The binder, an antibody Fv, covers several strands of the PH domain of human oxysterol-binding protein-related protein 11, together with neighbouring loops. This surface mixes hydrophobic, aromatic and charged side chains.

Target: MENVYGYLMKYTNLVTGWQYRFFVLNNEAGLLEYFVNEQSRNQKPRGTLQLAGAVISPSDEDSHTFTVNAASGEQYKLRATDAKERQHWVSRLQICTQ

Starting design: VH: EVQLVQSGAEVKKPGASVKVSCKASGYTFTRYSMHWVRQAPGQGLEWIGGINPQEGKAVYRRKFQGRVTMTADTSTSTVYMELSSLRSEDTAVYYCARGSDYNHLLVWGQGTLVTVSS VL: DVQVTQSPSSLSASVGDRVTITCRSSQSVKDSDGYDLLSWYLHKPGKAPQLLIYEASNRASGVPDRFSGSGSGTDFTLTISSLQPEDFATYYCMQYSTDPATFGQGTKVEIK

Predicted starting complex, target first:
Amino acid sequence: MENVYGYLMKYTNLVTGWQYRFFVLNNEAGLLEYFVNEQSRNQKPRGTLQLAGAVISPSDEDSHTFTVNAASGEQYKLRATDAKERQHWVSRLQICTQ
Amino acid sequence: EVQLVQSGAEVKKPGASVKVSCKASGYTFTRYSMHWVRQAPGQGLEWIGGINPQEGKAVYRRKFQGRVTMTADTSTSTVYMELSSLRSEDTAVYYCARGSDYNHLLVWGQGTLVTVSS
Amino acid sequence: DVQVTQSPSSLSASVGDRVTITCRSSQSVKDSDGYDLLSWYLHKPGKAPQLLIYEASNRASGVPDRFSGSGSGTDFTLTISSLQPEDFATYYCMQYSTDPATFGQGTKVEIK
């Protein structure tokens, strides 16, 4: 199964708001990792979520925002470019939650 | 290469408003937040607020809520801070500062002195 | 708002001295990925503030290695291992984990 990767916006706080981060879905490890940019993908990920037992929740308020709630309690609030990209990420992430 | 250039010094009377500009160059303007920080004479640094230029959404420190407005003009890569109902204690040097990919205040403007006197 | 308190408010020191400044936040500054979102700035009259340390311990580009940051959660320290003439300034910590971002009140480092 091919890994999914690309830029998504990640919400950091009210002042900073949404920032672009480079995300990589590692299907075999069941991990969602992110990097400050694509060039840094050869280094340690800036963040990592375990997807087993996670809840992936599309937003009811728009067509491109979704959350990834890890079993650990950690949450990423993410935003795709459009609804198609959101559905692509959500569907692929949901496979890894099982 | 990354630069923040602020508008010049202002002298205002109590009750007036001031609008300070901060023109950005050398980077993608909408990628990073812009923050305003001031220092009154004999005082420390005080964060006023920040704006996300992509969404135009601003967040203000509570003590300035209702008196401050921050806006961004993406066509000119410029952020503005307007402070109304000026008081003598608003006399300060006002700085704009750009956030970073790591969300600290990396690049600072040269500062704008605003003097409020009767 | 998150309160950030520095200690001491001022100090006098000589060139070559080791200087330690502390910063305490009223709540944890960690983000969801465990990074301590606390930065240190140097400020001299008539000049813009200069970033020294971010994420508690990372030196910004071009900052001399005599500056180091440490700590985690709520308690943080800036250390200047051997004070130089250009280091006489006021130092500020800032938390940027929780809106609104907040500065400490500052620590003025003066020549003895």

Numbering runs sequentially along each chain. All structures and outcomes are computed predictions, untested by experiment. Each step is compared with the reference, the best design so far.

## Step 1

Problem: Heavy-chain Val59 touches target Leu14 and Val15, and heavy-chain Tyr102 touches target Val36 and Arg46. Light-chain Asp99 hydrogen-bonds to the target's Leu14–Val15 backbone. Do heavy-chain p.Val59Ile and p.Tyr102Phe with light-chain p.Asp99Leu strengthen, weaken or preserve predicted binding?

Solution: They weaken it, by this estimate. Both heavy-chain replacements keep their packing, but the leucine side chain cannot hydrogen-bond, and bonds to target Gln19 also disappear. Either loss may contribute.

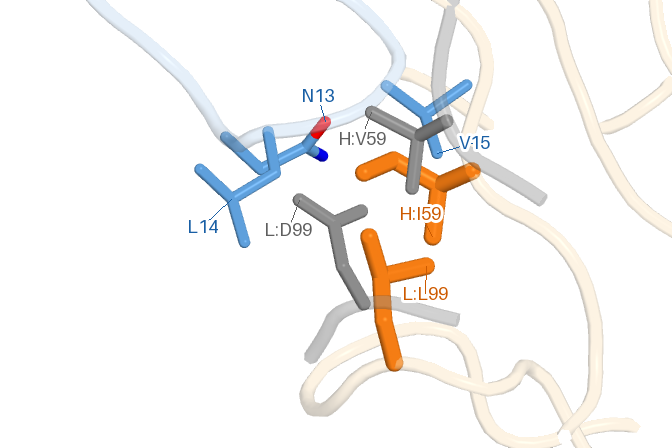
Light-chain p.Asp99Leu and heavy-chain p.Val59Ile (old gray, new orange) beside target Leu14 and Val15 (blue). Dashes in these pictures mark polar contacts in a single prediction; the description keeps to bonds found in a majority of the models.

## Step 2

Problem: Light-chain Ser32 touches target Glu74, while light-chain Asp33 pairs with target Lys10 and hydrogen-bonds to target Tyr34 and Tyr76. Imagine light-chain p.Ser32Gln, p.Asp33Ser and p.Asp99Leu together. How does predicted affinity compare?

Solution: It is far lower, and the complex cannot be modelled reliably. Removing both aspartates may sacrifice too many polar contacts.

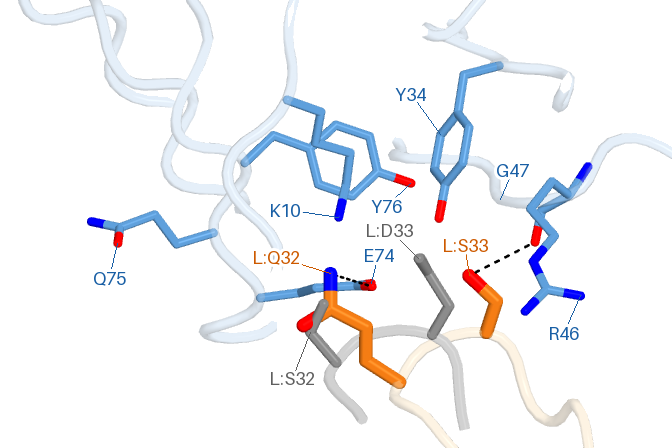
Light-chain p.Asp33Ser and p.Ser32Gln near target Lys10, Tyr34 and Glu74.

## Step 3

Problem: Light-chain p.Asp33Glu lengthens the acid paired with target Lys10. Is it positive, negative or null for predicted affinity?

Solution: Null, most likely, so the reference stays. Glutamate still bonds to target Tyr34 and Tyr76. The salt bridge and light-chain Asp99's hydrogen bonds vanish, suggesting that they are dispensable here.

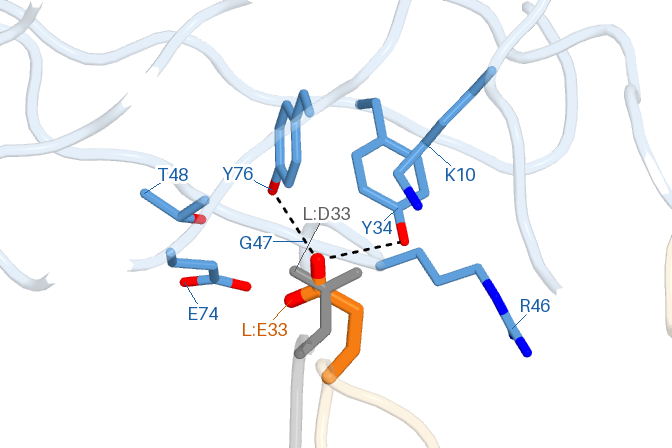
Light-chain p.Asp33Glu near target Lys10, Tyr34 and Tyr76.

## Step 4

Problem: Heavy-chain Asn103 hydrogen-bonds to target Gln19. Is the p.Asn103Ser variant predicted to bind worse?

Solution: Yes, it is worse. Serine rests against target Thr16 instead, perhaps too short to keep the bond, and some packing on the target's Asn13–Val15 loop is lost.

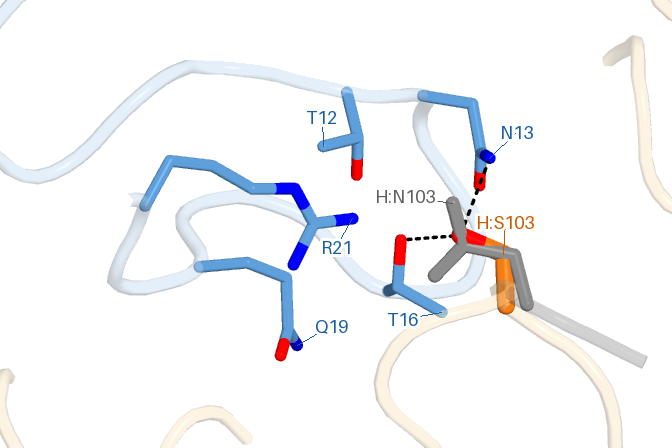
Heavy-chain p.Asn103Ser near target Thr16 and Gln19.

## Step 5

Problem: Light-chain Tyr35 and Glu55 hold target Arg46 by a hydrogen bond and a salt bridge, and light-chain Ser32 meets target Glu74. What do light-chain p.Ser32Ala, p.Tyr35Asn and p.Glu55Arg do to predicted binding?

Solution: They weaken it greatly, leaving no trustworthy structure. Repulsion between the arginines is plausible, though that edit is not isolated.

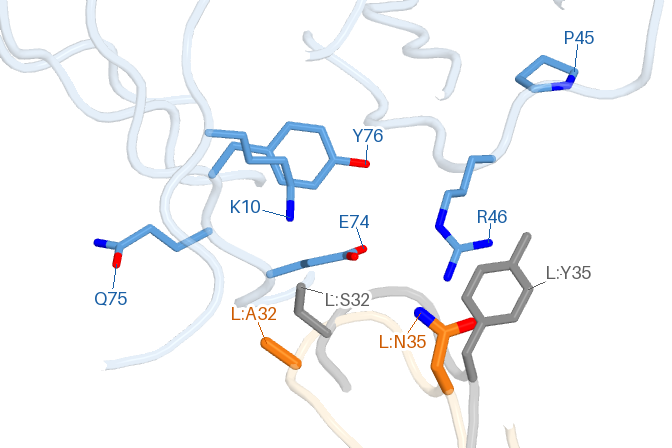
Light-chain p.Ser32Ala and p.Tyr35Asn, overlaid on the reference pose, near target Arg46 and Glu74.

## Step 6

Problem: Imagine heavy-chain p.Val59Ile, at the contact with target Leu14 and Val15, plus light-chain p.Ser32Asp and p.Tyr35Phe, at target Glu74 and Arg46. How does predicted affinity compare?

Solution: It is far lower, and the binder's placement is uncertain. The added acid may repel target Glu74, and phenylalanine lacks tyrosine's hydrogen-bonding hydroxyl.

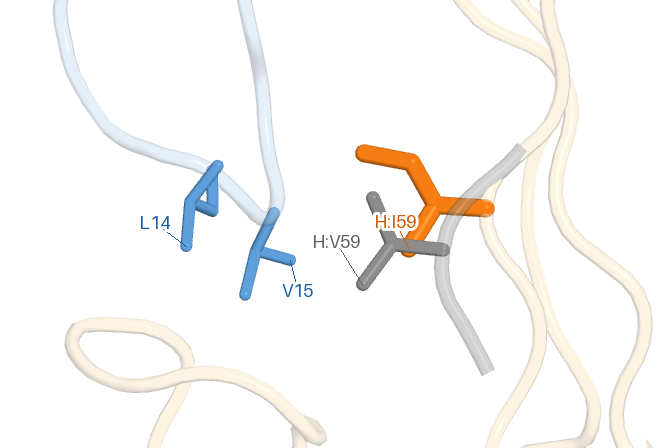
Heavy-chain p.Val59Ile beside target Leu14 and Val15.

## Step 7

Problem: Heavy-chain Asp101 and Asn103 hydrogen-bond to target Arg21 and Gln19 respectively, while light-chain Tyr96 grazes target Asn13. How would you rate heavy-chain p.Asp101Trp and p.Asn103Glu with light-chain p.Tyr96Asn?

Solution: Strongly negative for predicted affinity, with no dependable pose. Added bulk and relocated charge may disrupt the heavy-chain CDR3 loop.

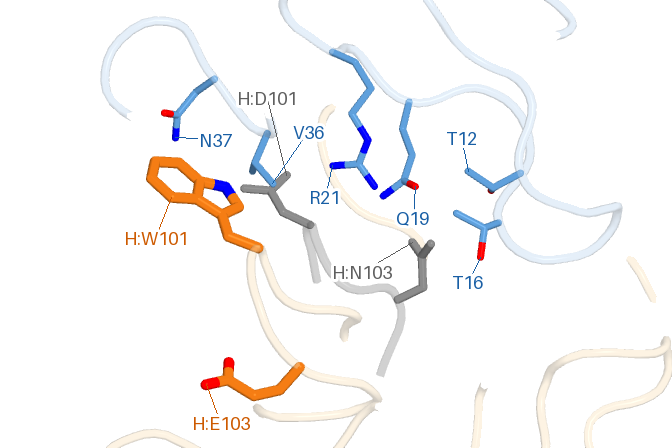
Heavy-chain p.Asp101Trp and p.Asn103Glu, overlaid on the reference pose, near target Gln19 and Arg21.

## Step 8

Problem: Light-chain Asp99 lies along target Asn13–Val15, bonding to the backbone. Is p.Asp99Arg predicted to bind worse?

Solution: No, it is better and becomes the reference. Arginine contacts target Leu14 and bonds to its backbone. Heavy-chain Arg31 gains a bond to target Val36, while heavy-chain Val59 loses its packing. A long hydrogen-bond donor may suit this loop better than aspartate or leucine.

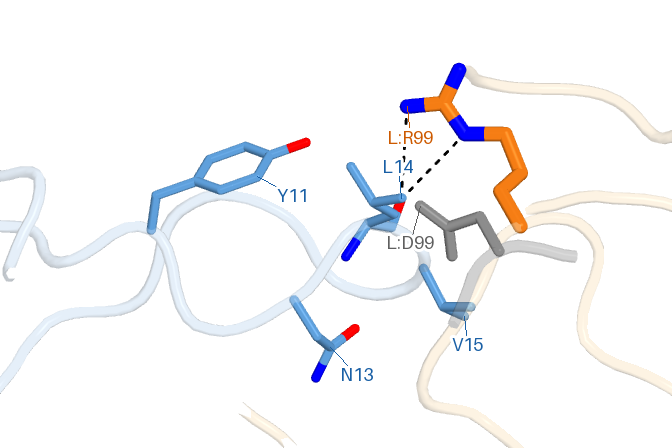
Light-chain p.Asp99Arg beside target Asn13, Leu14 and Val15.

## Step 9

Problem: Heavy-chain Asn52 only brushes target Met9 and Trp18. Does p.Asn52Phe strengthen, weaken or preserve predicted binding?

Solution: It weakens it, although the ring packs against target Met9 and Tyr20. The contacts do not explain this loss.

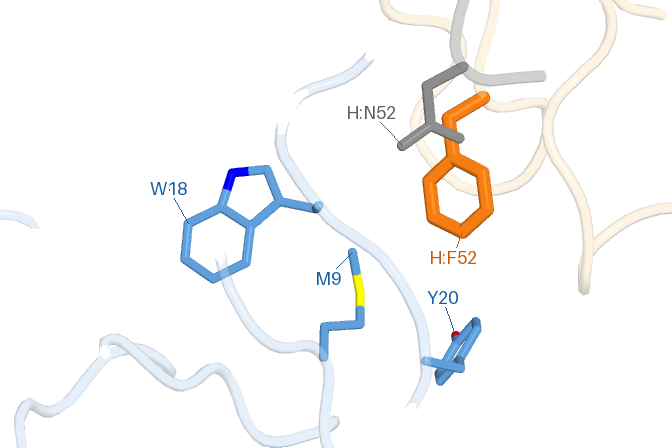
Heavy-chain p.Asn52Phe near target Met9, Trp18 and Tyr20.

## Step 10

Problem: Heavy-chain Arg31 bonds to target Val36's backbone. Heavy-chain Gln54 skims target Tyr20, and light-chain Tyr96 skims target Asn13 and Val15. Imagine heavy-chain p.Arg31Gly and p.Gln54Val with light-chain p.Tyr96Leu. How does predicted affinity compare?

Solution: It is higher, and all three edits carry forward. Valine nestles against target Met9, Trp18 and Arg79, and leucine against target Val15. Glycine gives up arginine's bond, but heavy-chain Asn52 and Glu55 gain hydrogen bonds. At target Arg46, light-chain Asp31 gains a salt bridge as light-chain Tyr35 loses its bond. Better hydrophobic fit may help, though no edit earns sole credit.

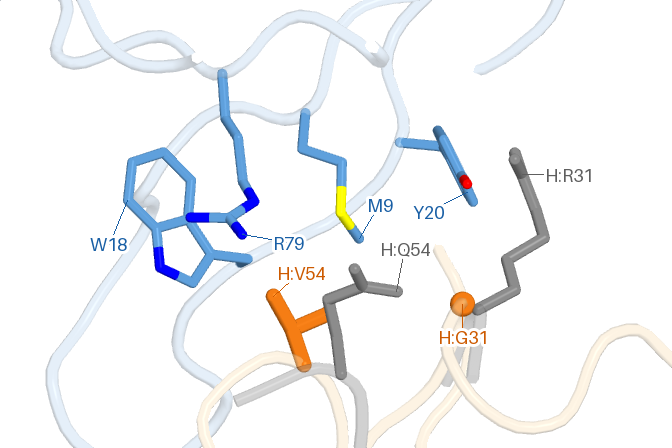
Heavy-chain p.Gln54Val and p.Arg31Gly near target Met9, Trp18 and Tyr20, with the old binder overlaid on the new pose.

## Step 11

Problem: Light-chain Leu37 hardly reaches target Asn13 and Arg46. Is p.Leu37Lys positive, negative or null for predicted affinity?

Solution: Strongly negative, with no reliable complex. Lysine may repel target Arg46 or disturb the binder acids that pair with it.

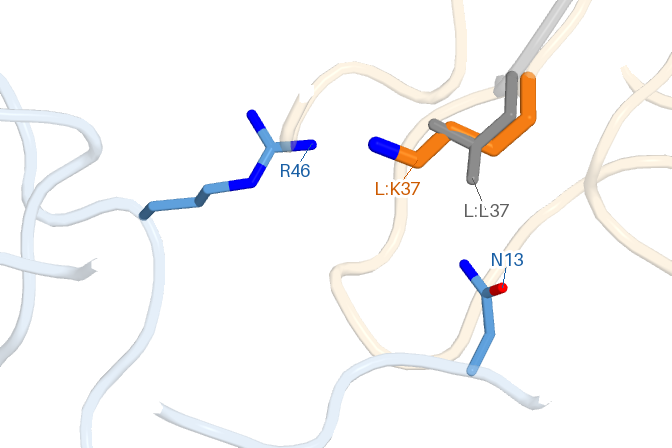
Light-chain p.Leu37Lys, overlaid on the reference pose, near target Asn13 and Arg46.

## Step 12

Problem: Light-chain Asp33 now bonds to target Tyr34 and touches target Arg46. Is p.Asp33Glu predicted to bind worse in this setting?

Solution: No, it is about equivalent, and the reference stays. Glutamate keeps the bond and remains near the like charge of target Glu74, so either acid seems to serve.

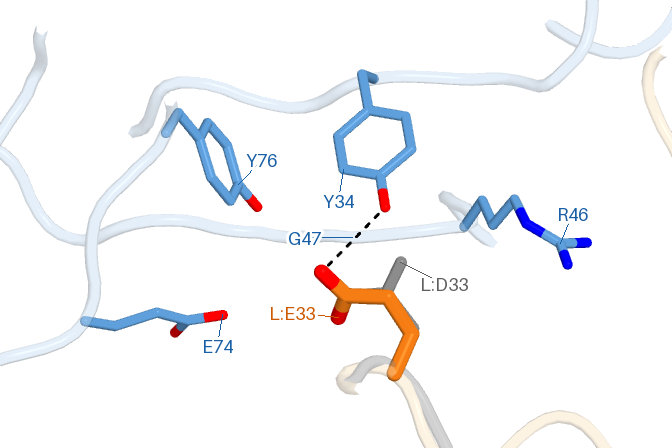
Light-chain p.Asp33Glu near target Tyr34, Arg46 and Glu74.

## Step 13

Problem: Heavy-chain Gly31 makes glancing contact with target Met9 and Tyr20. What does p.Gly31Ala do to predicted binding?

Solution: It roughly preserves it, and glycine stays. The methyl meets target Tyr20, but heavy-chain Val54 and Glu55 lose contact with target Trp18, possibly cancelling any gain.

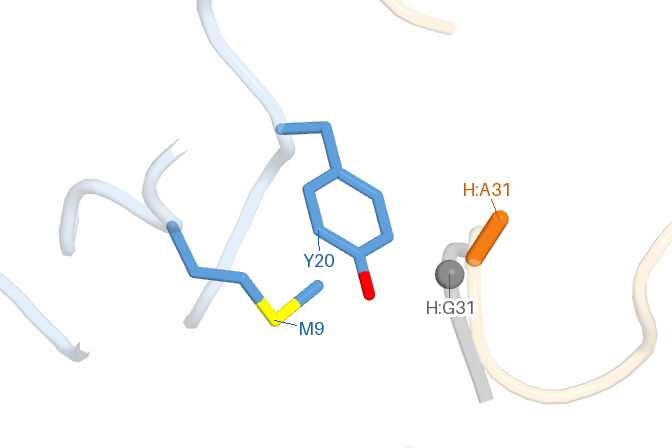
Heavy-chain p.Gly31Ala beside target Met9 and Tyr20.

## Step 14

Problem: Heavy-chain Glu55 hydrogen-bonds to target Trp18, leans against it and forms a salt bridge with target Arg79. Imagine only p.Glu55Asp. How does predicted affinity compare?

Solution: It is higher, and the edit is kept. The shorter acid retains only the hydrogen bond, so the contacts leave the gain unexplained.

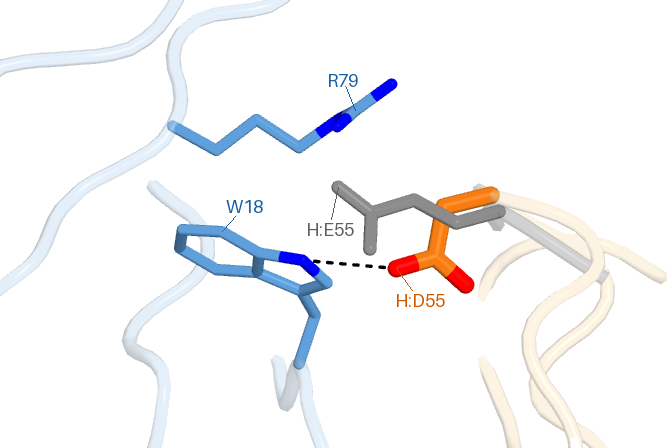
Heavy-chain p.Glu55Asp beside target Trp18 and Arg79.

## Step 15

Problem: Heavy-chain Thr30 grazes target Met9, heavy-chain Asn52 bonds to the target backbone at Thr16 and Trp18, and light-chain Glu55 pairs with target Arg46. How would you rate heavy-chain p.Thr30Arg and p.Asn52Thr with light-chain p.Glu55Trp?

Solution: Strongly negative for predicted affinity, and no convincing pose emerges. Losing the backbone bonds, the salt bridge or both could account for it.

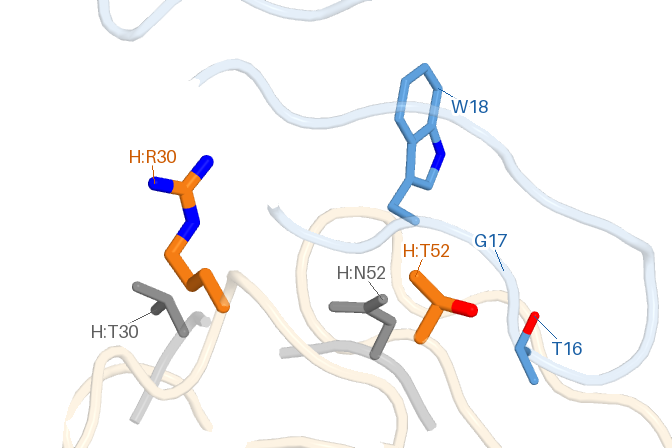
Heavy-chain p.Asn52Thr and p.Thr30Arg with target Thr16, Gly17 and Trp18.

## What the predictions favor

The best design comes from step 14 and is predicted to bind far better than the start. It carries heavy-chain p.Arg31Gly, p.Gln54Val and p.Glu55Asp, with light-chain p.Tyr96Leu and p.Asp99Arg.

Final design: VH: EVQLVQSGAEVKKPGASVKVSCKASGYTFTGYSMHWVRQAPGQGLEWIGGINPVDGKAVYRRKFQGRVTMTADTSTSTVYMELSSLRSEDTAVYYCARGSDYNHLLVWGQGTLVTVSS VL: DVQVTQSPSSLSASVGDRVTITCRSSQSVKDSDGYDLLSWYLHKPGKAPQLLIYEASNRASGVPDRFSGSGSGTDFTLTISSLQPEDFATYYCMQLSTRPATFGQGTKVEIK

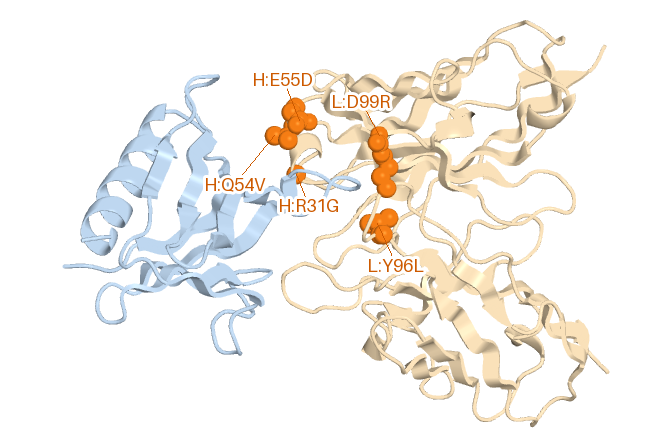
The final complex, with the target pale blue, the binder pale orange and changed side chains as orange spheres.

The predictions favor surrounding target Arg46 with light-chain Asp31, Glu55 and Tyr35, while either acid at light-chain position 33 bonds to target Tyr34. Aliphatic side chains, introduced together, cover the hydrophobic patches: heavy-chain Val54 on target Met9 and Trp18, and light-chain Leu96 on target Val15.

Hydrogen bonds come from heavy-chain Asn52 to the target backbone, heavy-chain Asp55 to target Trp18, and heavy-chain Ser100, Asp101 and Asn103 to target Gln19 and Arg21. Arginine is favored at light-chain position 99, although it makes no prominent final contact.

The predictions argue against positive charge near target Arg46, a bulky ring at heavy-chain position 52, shortening heavy-chain Asn103, and replacing several polar contacts at once.